A methionine sits at the heart of this site on a Rap1a/Tai family immunity protein from Pseudomonas, on a helical face that runs from small glycines to greasy leucines. The binder is a 75-residue miniprotein. All structures and effects on binding described here come from computation, not from laboratory measurement.

Target sequence: MKTLSACTALALAVLSHSTDVAADGNELLKACQNGIAAFESDGAQGSGYQTGYCVGVMNGVSSMTELLNGAITKEKQFCLPKTMTNIQGARVVVKYLTDHPNILHYPDGYAVLIAYQNTFPCNFKQE

Starting binder: QEPITKATLLARIRRLVAAMAEVFSAESLERFKAMLERQLDEIEDTPESLYQFFPMLGAIKSVYEPVKAEREAQS

Backbone model:
Amino acid sequence: MKTLSACTALALAVLSHSTDVAADGNELLKACQNGIAAFESDGAQGSGYQTGYCVGVMNGVSSMTELLNGAITKEKQFCLPKTMTNIQGARVVVKYLTDHPNILHYPDGYAVLIAYQNTFPCNFKQE
Amino acid sequence: QEPITKATLLARIRRLVAAMAEVFSAESLERFKAMLERQLDEIEDTPESLYQFFPMLGAIKSVYEPVKAEREAQS
């Protein structure tokens, strides 16, 4: 029913999401470094929350590949290797964000898109 | 916080895909929606597993909005 304490806590969380502002590339970089550590240590290192956040963001962007490539110019299209996993994508993104701190303030999914467009342009045949 | 359930996430998927109709074709969105619903169906029905869907949907939103704006500037 209407419990003010629960509504207050939910209101704070809802206010964070009510503007539809995603976390940025800083949060993504930290989370994906954690997720890679967790994967490489079979869960002994890292955080389940951070791993889930990282994998979720990677999956969100990779799942949009067909949609995006049908809607953006050929120069901006990206061609992911067929066998690339979300953790492998996380490694690519960690390197890109580390090398390009100027985009760390972008929304997390958009930062991934930029990283993929620059790392896997369709014109270069994924070598 | 609202319960994390497959039903509440399914509703979020449907609302997000409906909003994306301004940018993407109905045919491509139907395939995309089916893929998201399949992923949700295959995930364990536990809050820990389902939680991953929130950052996934957030990332989709954070990509489609700038792409929409860019396309409108180029049309």

The binder's third helix lies along the target's glycine-rich stretch, while its second helix and the preceding loop cover the area around target M64 and L67. Each round makes one or more swaps in the running best. Target residues are labelled as such; all others are the binder's.

## Round 1: I60A

What I60A does to predicted binding is weaken it. I60, on the third helix, rests against target G60 and M64, whereas alanine reaches only M64. Glycine has no side chain, so covering it probably takes a longer partner. New contacts from M20 and Q39 do not compensate.

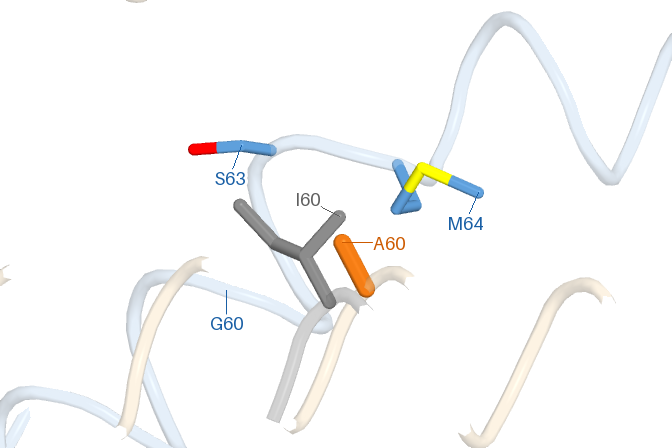
I60A near target G60, S63 and M64, with the old side chain gray, the new one orange and target residues blue. In every panel, a dashed line is a polar contact in that particular model; the discussion ignores those that don't recur across predictions.

## Round 2: R31Q, Q39H, E70R

I'd call R31Q, Q39H and E70R a losing set for predicted binding. On the second helix, R31's salt bridge to target E66 and Q39's hydrogen bond to target N59 vanish. On the third, R70 hydrogen-bonds to target Y110 but replaces a salt bridge to target K76 with like charges. No single swap can be blamed.

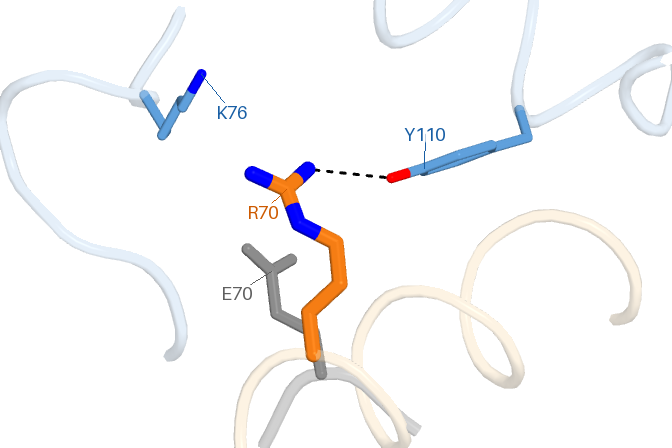
E70R near target K76 and Y110.

## Round 3: Q1N

With Q1N, predicted binding stays put. Neither amide makes a lasting target contact from the start of the chain, and the swap is not kept.

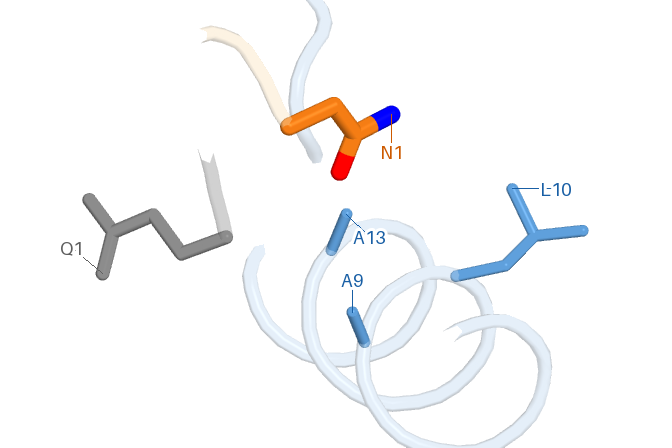
Q1N with target A9, L10 and A13.

## Round 4: Q1D, S62R, E70P

Together, Q1D, S62R and E70P weaken predicted binding. Position 1 remains free of the target. On the third helix, R62 trades serine's hydrogen bond to the target G109 backbone for a salt bridge to target D108. P70 loses the bridge to target K76 and may also disturb the helix, but the effects are entangled.

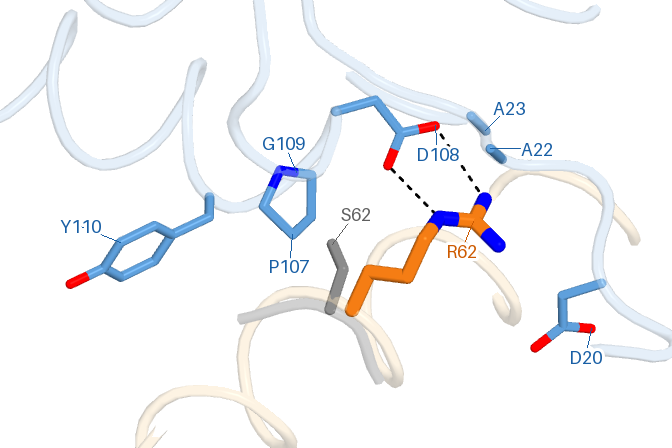
S62R near target A23, P107, D108 and G109.

## Round 5: I60P

I'd call I60P a heavy loser for modelled binding. Like alanine, proline keeps target M64 and loses target G60. It also cannot donate a backbone hydrogen bond, and a distorted helix could explain why nearby V63 lets go of target M64 and L113.

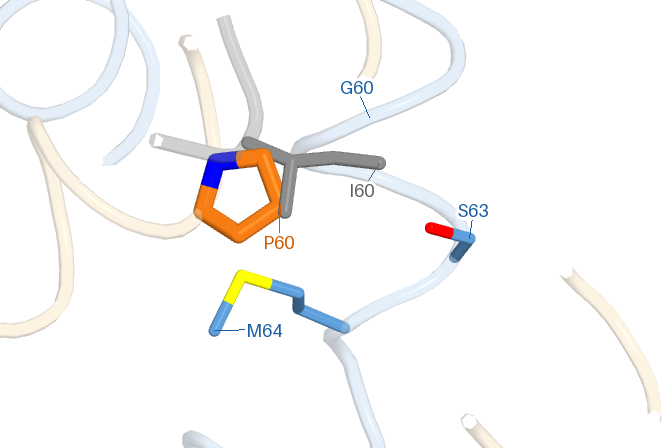
I60P near target G60, S63 and M64.

## Round 6: S62R

With S62R alone, predicted binding goes up. Arginine gives up the hydrogen bond to target G109, but lies against target A23, P107 and D108 and pairs with D108's negative charge. Length and charge both seem to suit this loop-lined edge. E70 meanwhile shifts from target K76 to Y110.

This becomes the running best, and it suggests that round 4 suffered from its other swaps, most plausibly E70P.

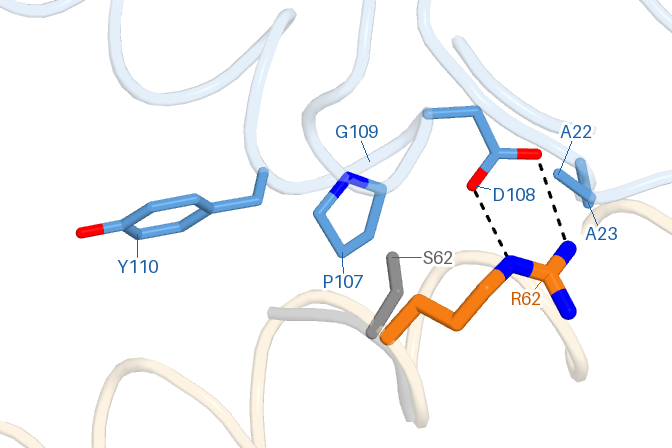
S62R near target A23, P107, D108 and G109.

## Round 7: R31D, I60P, R62Y

R31D, I60P and R62Y sharply weaken predicted binding. The model cannot place this variant reliably, so its contacts are unknown. Both arginines that paired with target acids are gone, although I60P, already very costly alone, may be explanation enough.

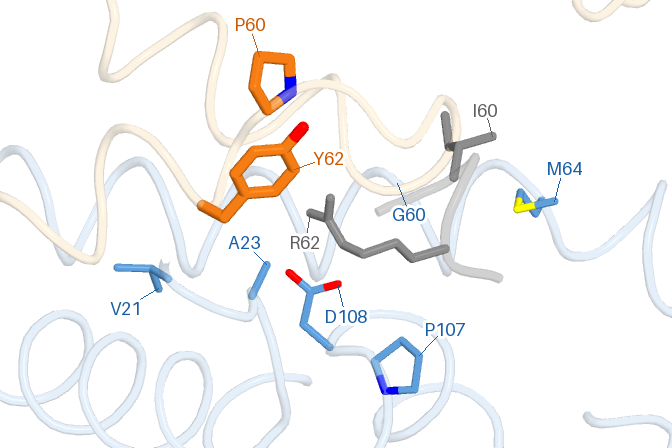
R62Y and I60P, laid onto the earlier design's pose, near target G60, M64, P107 and D108.

## Round 8: F32N

I'd call F32N a major loser for predicted binding. F32 spreads its ring from the second helix over target S63, M64 and L67. Asparagine still touches L67 and hydrogen-bonds to the S63 backbone, but misses M64, as V63 now does too. A small polar group appears to be a poor cover for this greasy patch.

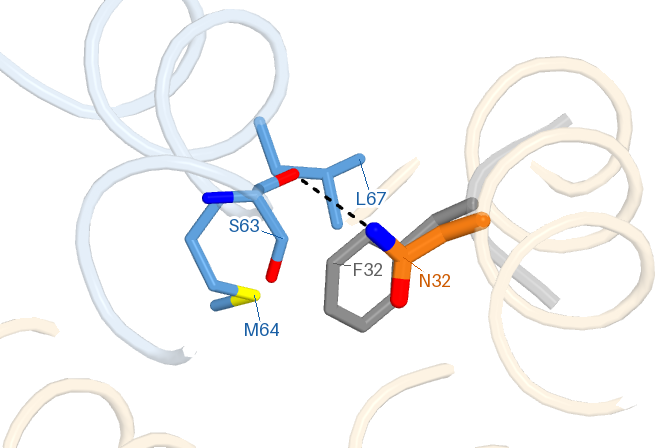
F32N near target S63, M64 and L67.

## Round 9: L29Q, R62K, Y64E

With L29Q, R62K and Y64E, predicted binding goes down. On the second helix, Q29 only grazes target L67, where leucine sat snugly. K62 touches target P107 but, despite its charge, forms no bridge to target D108. Position 64 skims target M64 either way. Either lost contact could be responsible.

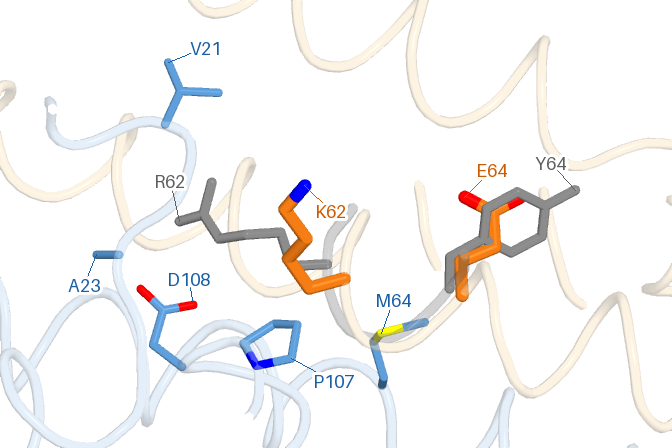
R62K and Y64E near target M64, P107 and D108.

## Round 10: E48D, P55S, M56Q

What E48D, P55S and M56Q do to predicted binding is strengthen it. All lie on the third helix, where position 48 stays clear of the target. S55 keeps proline's contact with target Y53 and adds target G56, while Q56 covers target G56, N59 and G60 as methionine did. Y51 shifts from target G52 to Y53, and Q52 gains target V55.

Removing proline may let the helix settle closer, though no swap is tested alone. All three join the running best.

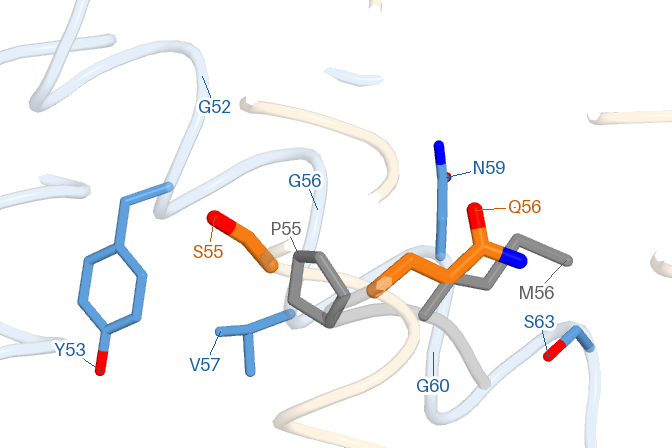
M56Q and P55S near target Y53, G56, N59 and G60.

## Round 11: R31E

I'd call R31E about neutral for predicted binding. A salt bridge to target E66 becomes a meeting of like charges, which might be expected to hurt. The contacts do not explain this tolerance, but the bridge seems dispensable. R31 stays.

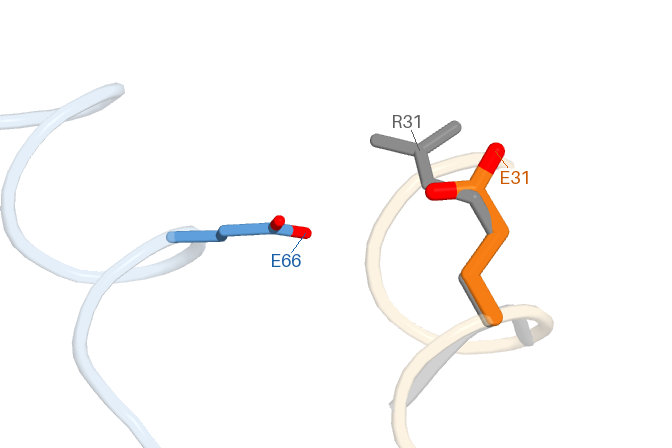
R31E near target E66.

## Round 12: Y51E, I60V, E70Q

With Y51E, I60V and E70Q, predicted binding hardly moves. E51 gives up most of tyrosine's contact with target Y49 and Y53, and Q70 retains the hydrogen bond to target Y110. Unlike alanine or proline, V60 reaches both target G60 and M64, so a smaller branched side chain apparently suffices. None is kept.

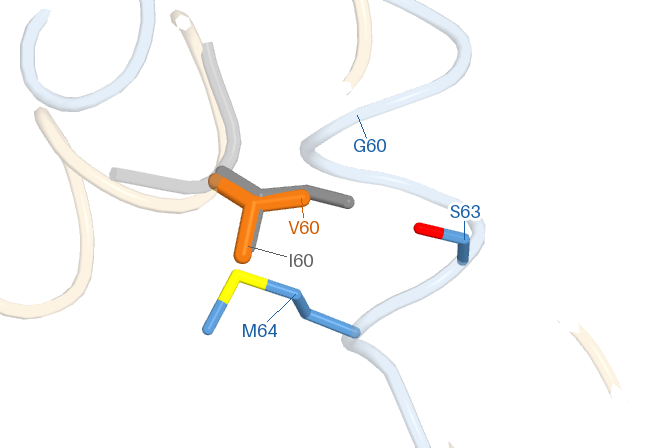
I60V near target G60, S63 and M64.

## Round 13: E70Q

E70Q alone leaves predicted binding much as it is. This time glutamine only brushes target Y110, losing glutamate's hydrogen bond, which suggests that the bond contributes little. E70 stays.

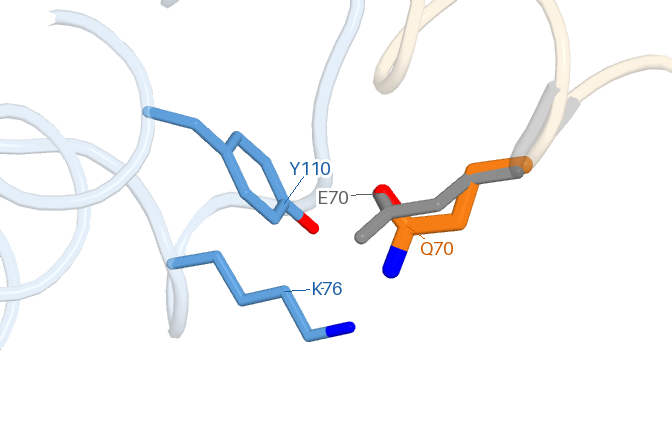
E70Q near target K76 and Y110.

## Round 14: F32N, Q56N, R62M

I'd call F32N, Q56N and R62M heavy losers, as a group, for modelled binding. N32 again misses target M64. The shorter N56 gains a backbone hydrogen bond to target G56 but loses target N59, and uncharged M62 keeps target P107 without bridging to D108. Given round 8, F32N could account for much of the drop.

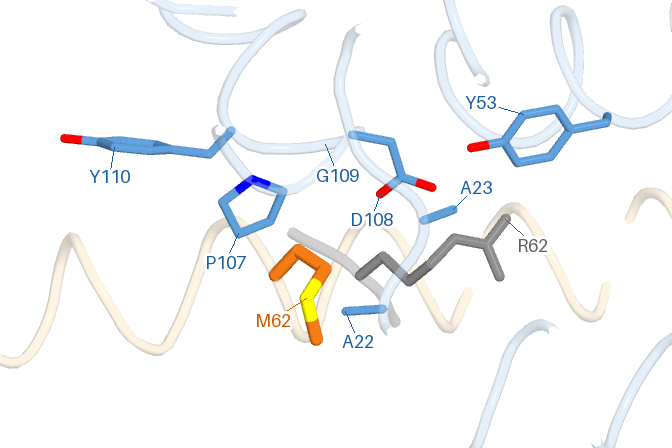
R62M near target P107 and D108.

## Round 15: R71K

With R71K, predicted binding holds steady. Both basic side chains merely skim target A71 from the far end of the third helix, so there is little to gain or lose. R71 stays.

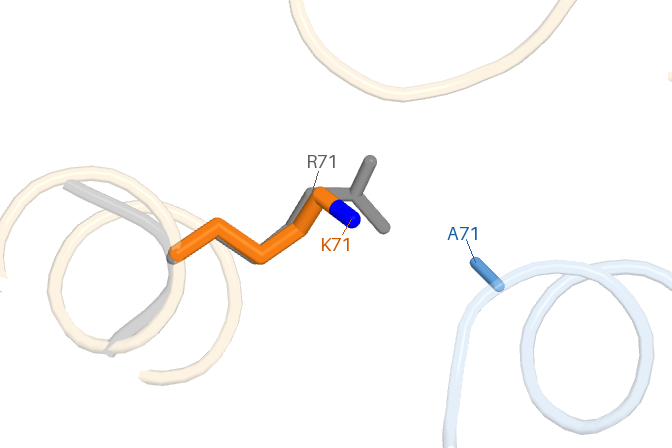
R71K near target A71.

## Round 16: M35L

M35L leaves predicted binding about level. Leucine meets target S63 from the second helix just as methionine does, so either nonpolar shape seems adequate. The swap is not kept.

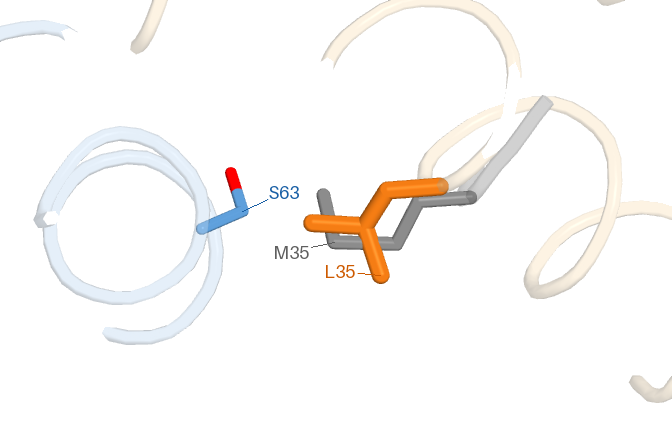
M35L near target S63.

## Round 17: P66W

I'd call P66W roughly neutral for predicted binding. On the third helix, tryptophan leans on target Y110 as proline did, while R62 loses some close contact with target D108. The extra bulk brings no evident benefit, and P66 stays.

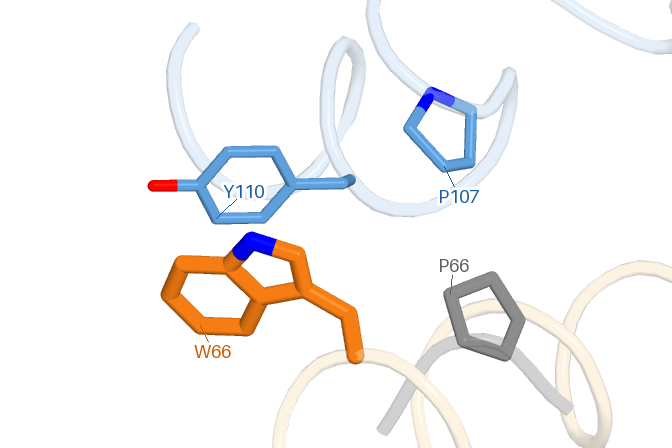
P66W near target P107 and Y110.

## Round 18: Y64V

With Y64V, predicted binding is essentially unchanged. Tyrosine and valine both only graze target M64, which suggests that this position is peripheral. Y64 stays.

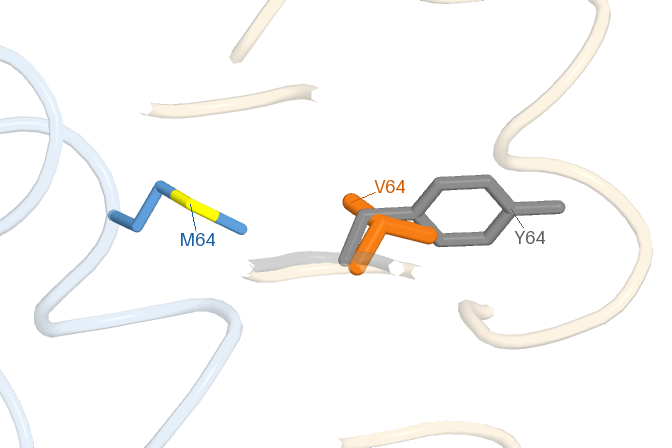
Y64V near target M64.

## Round 19: F24I, A59L, R71Q

F24I, A59L and R71Q greatly weaken predicted binding, and no trustworthy arrangement of the complex emerges. In the running best, F24 reaches from its loop to target M64, L67 and A71, A59 fits against target V57, and R71 is marginal. Losing the ring or crowding the alanine's space could each be at fault.

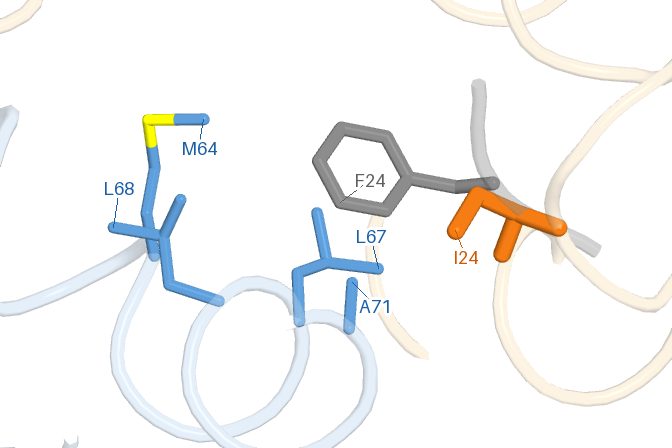
F24I, laid onto the earlier design's pose, near target M64, L67, L68 and A71.

## What the target asks of a binder

The best design overall comes from round 10 and carries E48D, P55S, M56Q and S62R. It is predicted to bind far better than the start, with a confidently modelled interface.

Final binder: QEPITKATLLARIRRLVAAMAEVFSAESLERFKAMLERQLDEIEDTPDSLYQFFSQLGAIKRVYEPVKAEREAQS

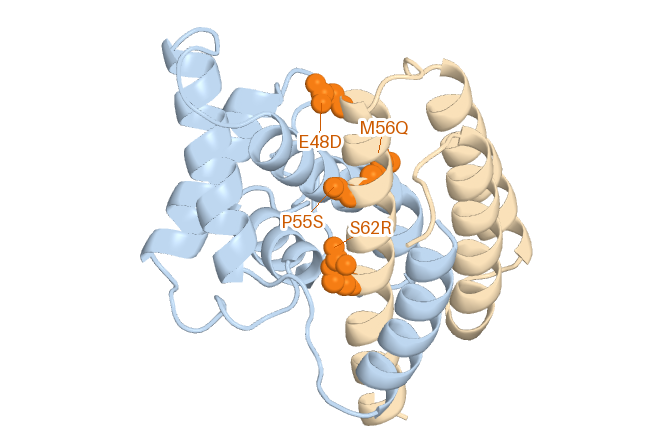
The final complex, with the target pale blue, the binder pale orange and side chains that differ from the start as orange spheres.

The predictions favor a nonpolar cover over target M64, L67 and L68, supplied by F24, L29, F32, I60 and V63. The clearest cases are phenylalanine at 32 and a branched side chain at 60 that also reaches target G60. Along the glycine-rich stretch they favor S55 and Q56, tested as a group with D48, and possibly a small residue at 59. At 62 they favor arginine, which can lie along target P107 and pair with target D108.

Positions 1, 31, 35, 64, 66 and 71 tolerate the single swaps tried, as does 70 with glutamine. The changes to avoid, by these predictions, are asparagine at 32 and alanine or especially proline at 60. Replacing F24, L29 or R62, enlarging A59, or putting proline or arginine at 70 is also suspect, though these lose only in combination with other swaps.